A minibinder against V-type ATP synthase subunit F

The binder covers a largely nonpolar surface of V-type ATP synthase subunit F from Saganbacteria, formed by β-strands, an adjoining helix and nearby loops. All structures and binding effects here are model predictions, and experiments might show otherwise.

Target sequence: MSNAAIIGPYQMVLPLKTSGITIFPCNNGVQAEEIFDKIYLSKKFDVVFITEALAADVTEKITGLEDKINIVLIPDHKGSIGLFKERLNGLIKHAIGAIGT

Starting binder sequence: DSRIVKLAKALYGIVEENKGKSQEEAEKKLEELFKEHSVRSIILVLMALSAAYPELQKVWQEAYKLLKNGEPEEEIKKLIIKALGKVIAEMLN

Modelled complex:
Amino acid sequence: MSNAAIIGPYQMVLPLKTSGITIFPCNNGVQAEEIFDKIYLSKKFDVVFITEALAADVTEKITGLEDKINIVLIPDHKGSIGLFKERLNGLIKHAIGAIGT
Amino acid sequence: DSRIVKLAKALYGIVEENKGKSQEEAEKKLEELFKEHSVRSIILVLMALSAAYPELQKVWQEAYKLLKNGEPEEEIKKLIIKALGKVIAEMLN
Repeated sequence: MSNAAIIGPYQMVLPLKTSGITIFPCNNGVQAEEIFDKIYLSKKFDVVFITEALAADVTEKITGLEDKINIVLIPDHKGSIGLFKERLNGLIKHAIGAIGT
Repeated sequence: DSRIVKLAKALYGIVEENKGKSQEEAEKKLEELFKEHSVRSIILVLMALSAAYPELQKVWQEAYKLLKNGEPEEEIKKLIIKALGKVIAEMLN
């Protein structure tokens, strides 16, 4: 558990603060690139979880690091535009609203 | 390593494929998946997925408690499969 980081919106990652995963609250691709630099330079992490929307903003960075760090995409469950969840479930407006904070 | 990425993709797929459906079918898929993975890896992936699926939080919290208490890994896996299968079946469609 101690060798993992998660990058994502504050509201999504905050509940994991006590889990042993190192959280990196992040709202945009510029911040995500900086966080990836910190993660890589620290040499403390061998797996990094990142939300899909943030990952889409930093695809070049992920491509450059995926042979050195295990990078795992997790769904964007928050908000009205969780595209992966909507694609799988069709009309999931009720479920998306239930997950918001 | 590459094993954790495969586990995460497969587990996410099982959750999405089976939410709101048969608990028994979810359990069968989870049992097959977990044969090749450690309890630690399973808990780690569940922790990360619980950022997107808050319903999973109680599952990994209980499993982690058992792991820290030194319970046999096969018994912890059985608990995860049953609890996770139930949670997935109860998820909104």

The binder's first helix lies against target Asn70, Val72 and Pro75. Its third helix crosses target Ala4, Met12, Ile21 and Phe49, and its fourth reaches target Met1, Leu16 and Ser19. Each variant carries mutations in the binder and is compared with the reference, the best design up to that point.

1. For the Ala51Val variant, the interface with the target is predicted to bind far worse. Binder Ala51, in the third helix, rests against target Met12. Valine keeps this contact and adds target Ile74, which binder Ala48 also reaches as the pose shifts. Despite the added contacts, the branched side chain may be too bulky for the helix to seat well.

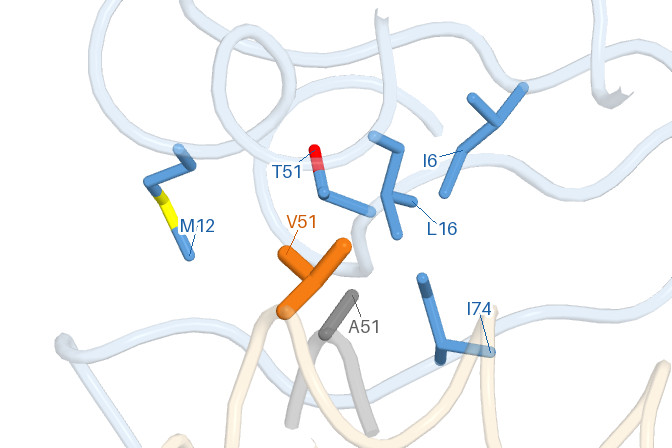
Ala51Val beside target Ile6, Met12, Leu16 and Ile74, with the old side chain gray, the new one orange and target residues blue. Here and below, any dashes link polar atoms that lie close in one sampled model; a bond that most other predictions lack is treated as absent in the text.

2. The Ser2Val/Ile43Arg variant's engagement with the target likely fades sharply. Binder position 2, in the opening loop, only grazes target Asn70 as either serine or valine. In the third helix, Ile43 brushes target Met1, whereas arginine finds no lasting partner, and the pose shifts. Neither mutation is tested alone, and these small contact changes do not explain the loss.

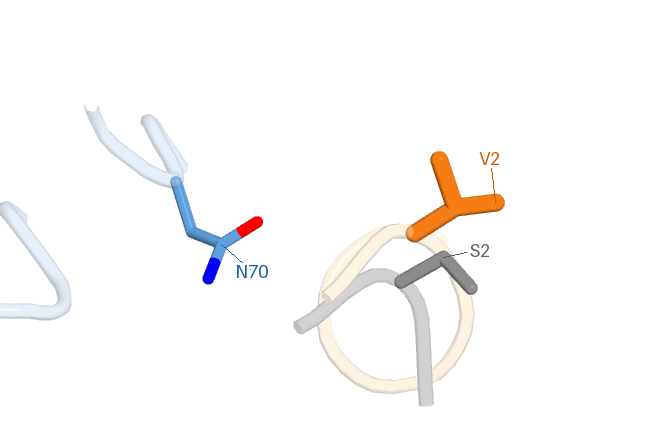
Ser2Val near target Asn70.

3. Carrying Gly13Glu, the binder is predicted to bind about as well as the reference. Neither glycine nor glutamate at this first-helix position makes steady contact with the target, which may be why the added charge is tolerated, although the pose moves. The starting design remains the reference.

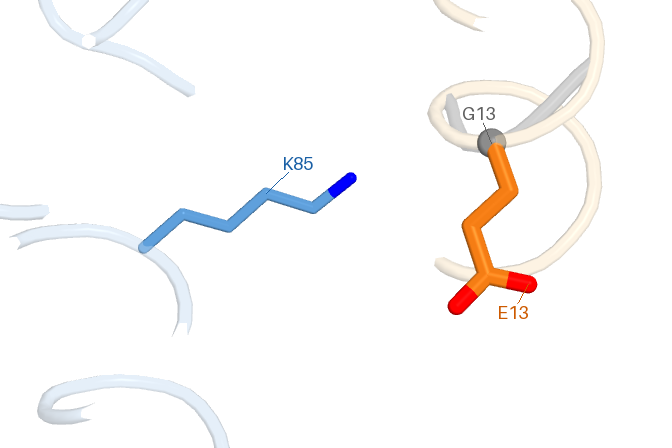
Gly13Glu and target Lys85, with the old binder laid onto the new pose.

4. Met47Leu weakens predicted binding to the target. Binder Met47, in the third helix, lies against target Met1, Ser19 and Ile21; leucine instead meets target Met12 and Pro75 in a shifted pose. Binder Ile4 gains target Ala4, and binder Tyr64 hydrogen-bonds to the backbone of target Gln11. Methionine's flexible, unbranched chain may suit the original seating better.

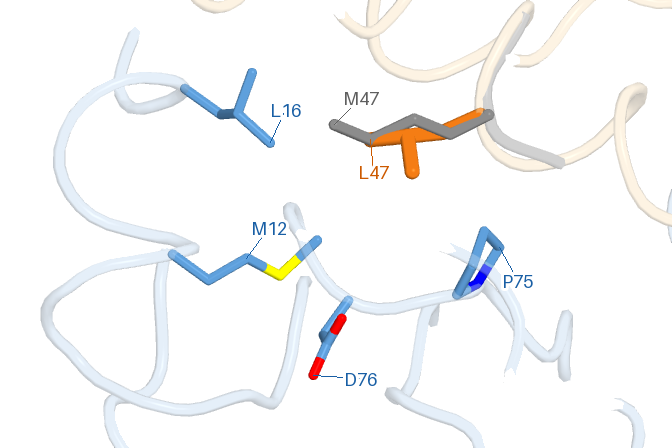
Met47Leu with target Met12, Leu16, Pro75 and Asp76, the old binder laid onto the new pose.

5. Leu67His likely disfavors complex formation. Neither residue at this fourth-helix position holds a steady target contact, yet the pose shifts and binder Leu44 loses target Phe49. The effect appears indirect, perhaps because the more polar histidine disturbs the binder's own packing.

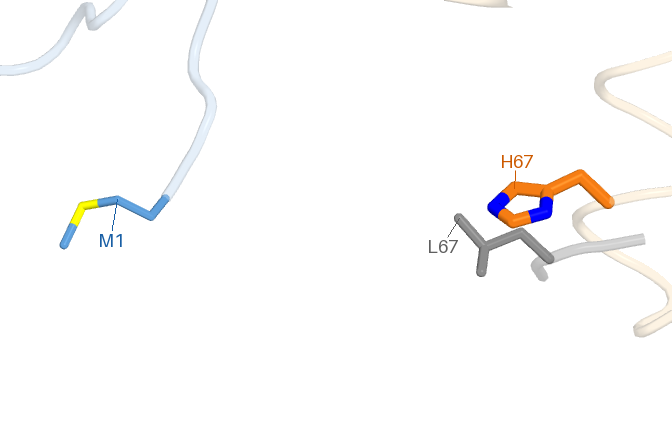
Leu67His and target Met1.

6. With Tyr12Ile and Gly13Glu in place, predicted binding rises. Isoleucine preserves the first-helix contact that binder Tyr12 makes with target Pro75, while Glu13 still has no steady partner. The pose shifts, bringing binder Leu49 against target Ile74. Since Gly13Glu alone makes little difference, the smaller nonpolar residue at position 12 is the likelier cause, though it is never tested alone. Both mutations enter the reference.

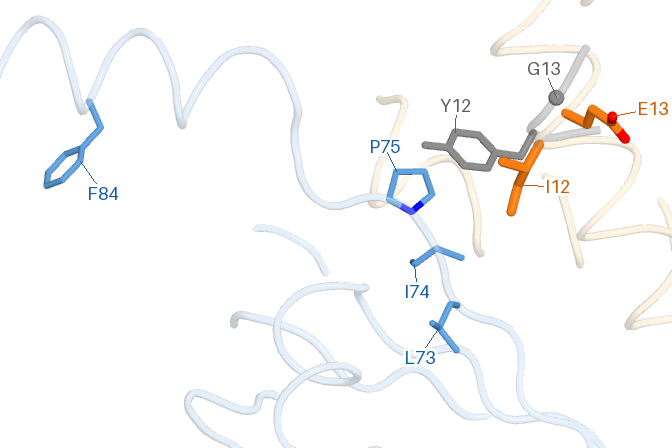
Tyr12Ile and Gly13Glu near target Leu73, Ile74, Pro75 and Phe84.

7. For the Ala52Ser variant, the interface is predicted to bind better. Binder Ala52, at the end of the third helix, sits against target Pro75. Serine retains that contact and adds a hydrogen bond to the proline's backbone. Its hydroxyl plausibly satisfies the carbonyl oxygen while demanding little extra room. The reference now carries Tyr12Ile, Gly13Glu and Ala52Ser.

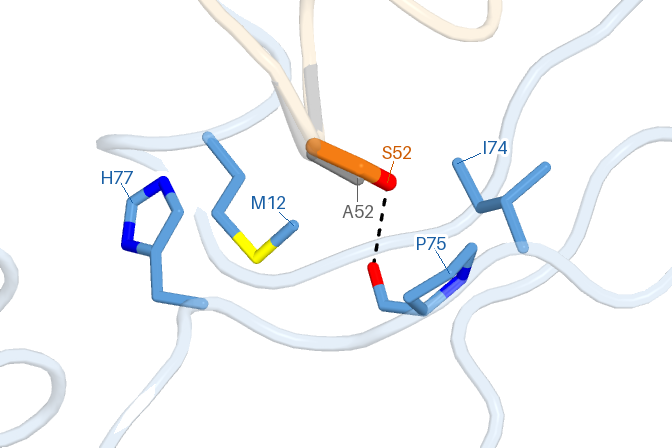
Ala52Ser with target Met12, Ile74, Pro75 and His77.

8. The Ala8Leu variant's engagement with the target likely drops steeply. Binder Ala8, in the first helix, lies against target Val72. With leucine, no reliable arrangement of the complex emerges, so new contacts cannot be assigned. The helix probably runs too close to the target strand to admit much more than a methyl group.

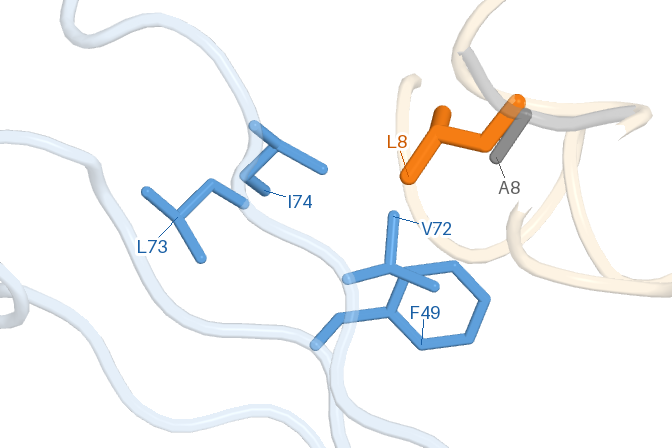
Ala8Leu with target Phe49, Val72, Leu73 and Ile74, the variant laid onto the earlier design's pose.

9. Carrying Ala51Val, the updated binder is predicted to bind far worse than the reference. Binder Ala51 now lightly touches target Ile6, Met12, Leu16, Ile74 and His77; valine presses against the nonpolar members of this group and target Val13. The pose shifts, and binder Met47, Ser52 and Trp60 gain contacts, but binder Ile4 loses target Asn70 and Ser52 loses its packing against target Pro75. Filling this space seems to unseat other parts of the interface.

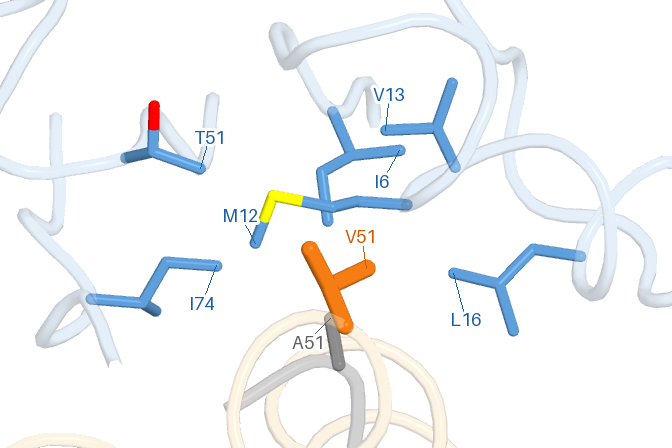
Ala51Val among target Ile6, Met12, Val13, Leu16 and Ile74.

10. Together, Ser2His and Ala51Val greatly weaken predicted binding. In the reference, binder Ser2 hydrogen-bonds to target Asn70; histidine merely brushes that residue and target Ser2 and Asp46. Val51 again presses into the patch around target Met12, and binder Ile4 and Ser52 lose the same packing as before. Ala51Val is very unfavorable alone, so the histidine's share is uncertain.

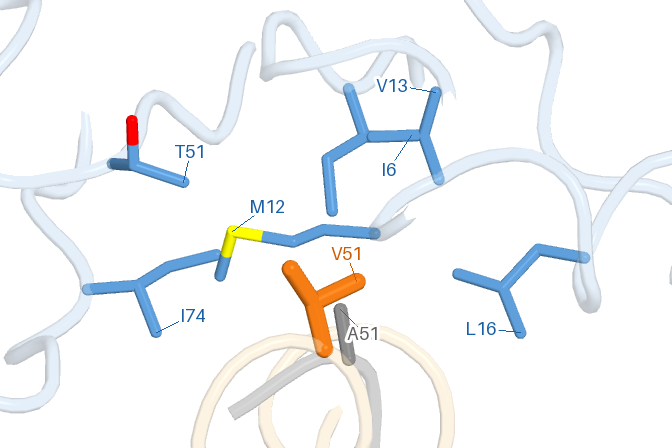
Ala51Val in the double mutant, beside target Ile6, Met12, Val13, Leu16 and Ile74.

11. Ala51Phe likely disfavors complex formation strongly. The light contacts of binder Ala51 around target Met12 and Leu16 give way to a complex that cannot be modelled with confidence. A site that accommodates valine poorly presumably has even less room for an aromatic ring.

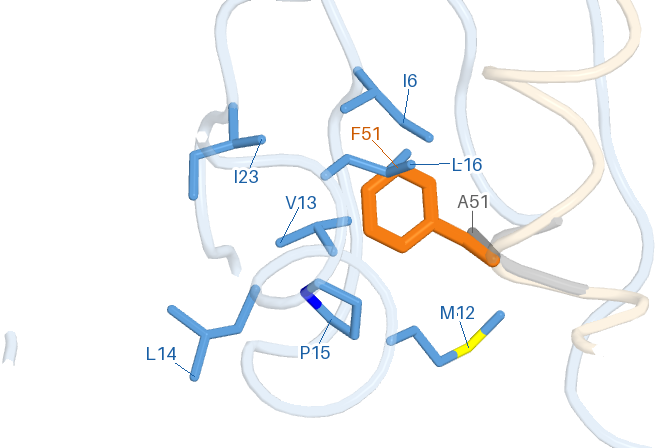
Ala51Phe with target Ile6, Met12, Val13 and Leu16, the variant laid onto the earlier design's pose.

12. With Ala51Pro in place, predicted binding falls steeply. Proline sits more firmly than alanine against target Met12 and Leu16. As with valine, binder Met47 gains target Ser19 and binder Trp60 gains target Leu16, while binder Ile4 loses target Asn70. Extra bulk is again a plausible cause, and proline also lacks the amide hydrogen that sustains a helix.

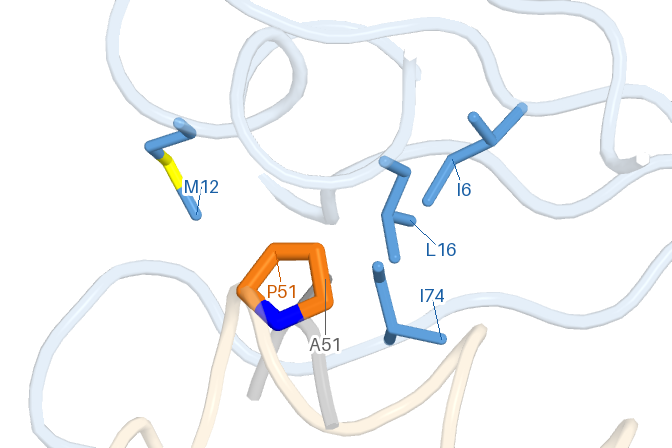
Ala51Pro beside target Ile6, Met12, Leu16 and Ile74.

13. For the Ala48Met variant, the interface is predicted to bind far worse. Binder Ala48, in the third helix, rests on target Phe49, whereas the methionine variant has no dependable pose. Methionine matches the nonpolar character of this surface, so its length is the more probable difficulty.

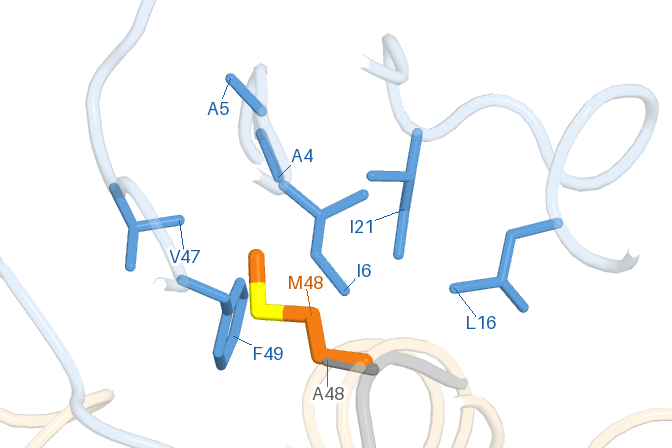
Ala48Met with target Ala4, Ile6, Ile21 and Phe49, the variant laid onto the earlier design's pose.

14. The Arg40Leu variant's engagement with the target likely fades markedly. Binder Arg40, early in the third helix, has only a glancing contact with target Met1, yet with leucine the binder's placement becomes uncertain. So slight a contact does not explain the result.

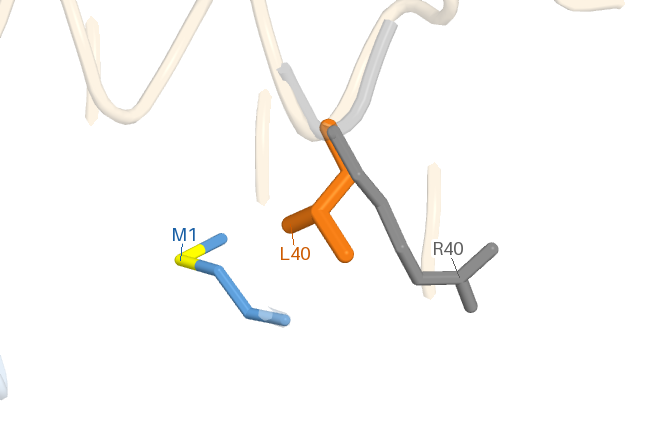
Arg40Leu and target Met1, with the variant laid onto the earlier design's pose.

15. Carrying Lys19Arg and Ala48Phe, the binder is expected to bind far worse than the reference. Binder loop position 19 only skims target Lys78 with either side chain. Phe48 keeps target Phe49 and extends to target Ala4, Ala5, Ile6 and Ile21. The pose shifts, breaking the hydrogen bond from binder Ser2 to target Asn70 and separating binder Ile4 from target Val47 and Asn70. Crowding at position 48 would agree with Ala48Met, although neither mutation is isolated here.

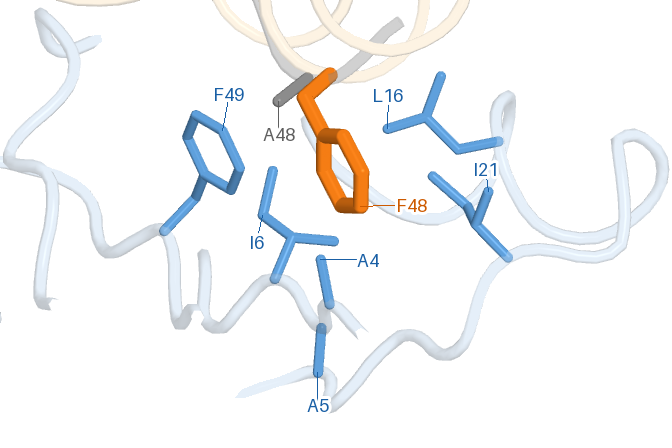
Ala48Phe among target Ala4, Ala5, Ile6, Leu16, Ile21 and Phe49.

16. Leu44Asn and Trp60Phe together weaken predicted binding severely. Binder Leu44, in the third helix, covers target Ala4 and Ile21, and binder Trp60, in the fourth, lies against target Ser19. The variant yields no trustworthy pose. Asparagine brings a polar amide to a nonpolar patch and phenylalanine offers a smaller ring, so either or both could be responsible.

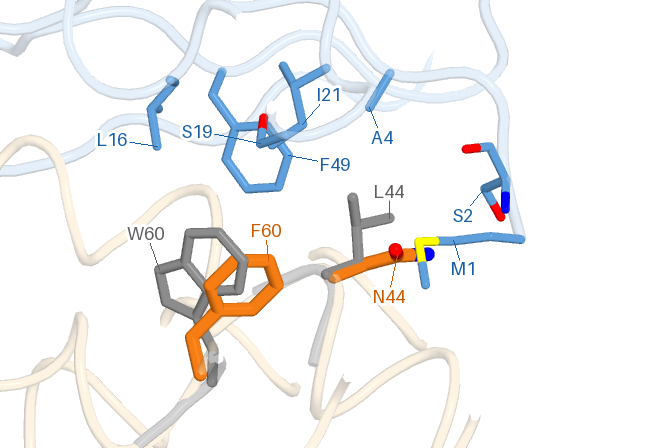
Leu44Asn and Trp60Phe with target Ala4, Leu16, Ser19, Ile21 and Phe49, the variant laid onto the earlier design's pose.

The best design overall is variant 7, which carries Tyr12Ile, Gly13Glu and Ala52Ser. Its interface is modelled with confidence, and it is predicted to bind far better than the starting design.

Final binder sequence: DSRIVKLAKALIEIVEENKGKSQEEAEKKLEELFKEHSVRSIILVLMALSASYPELQKVWQEAYKLLKNGEPEEEIKKLIIKALGKVIAEMLN

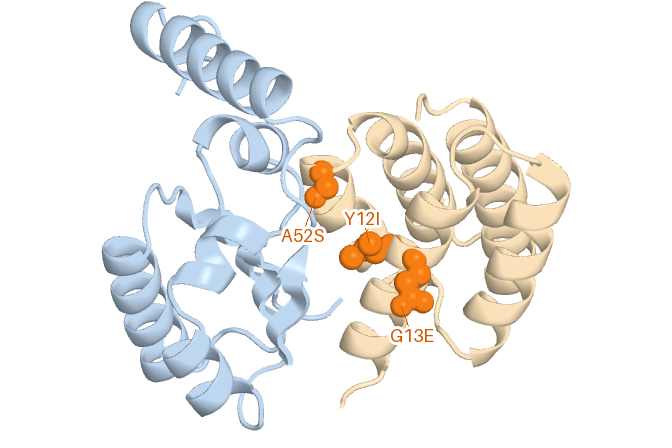
The final complex, with the target pale blue, the binder pale orange and the side chains that differ from the start as orange spheres.

The predictions favor a binder that lays its helices close against this nonpolar surface. They favor alanine at binder positions 8, 48 and 51, facing target Val72, Phe49 and the patch around Met12, respectively. Larger nonpolar residues belong around these: binder Ile4 and Val5 along target Val47, Asn70 and Val72, binder Leu44 and Met47 over target Ile21, and binder Leu49 against target Ile74. Binder Trp60 and Tyr64 cover target Ser19 and Met1.

At target Pro75, the favored arrangement combines isoleucine at binder position 12 with serine at 52, which hydrogen-bonds to the target backbone, and Tyr53 alongside. Binder Ser2 supplies another hydrogen bond at target Asn70, and position 13 tolerates glutamate. The predictions argue against replacing binder Met47 or Arg40 with leucine, or Leu67 with histidine. Above all, they disfavor enlarging the three interface alanines, even where a larger side chain touches more of the target.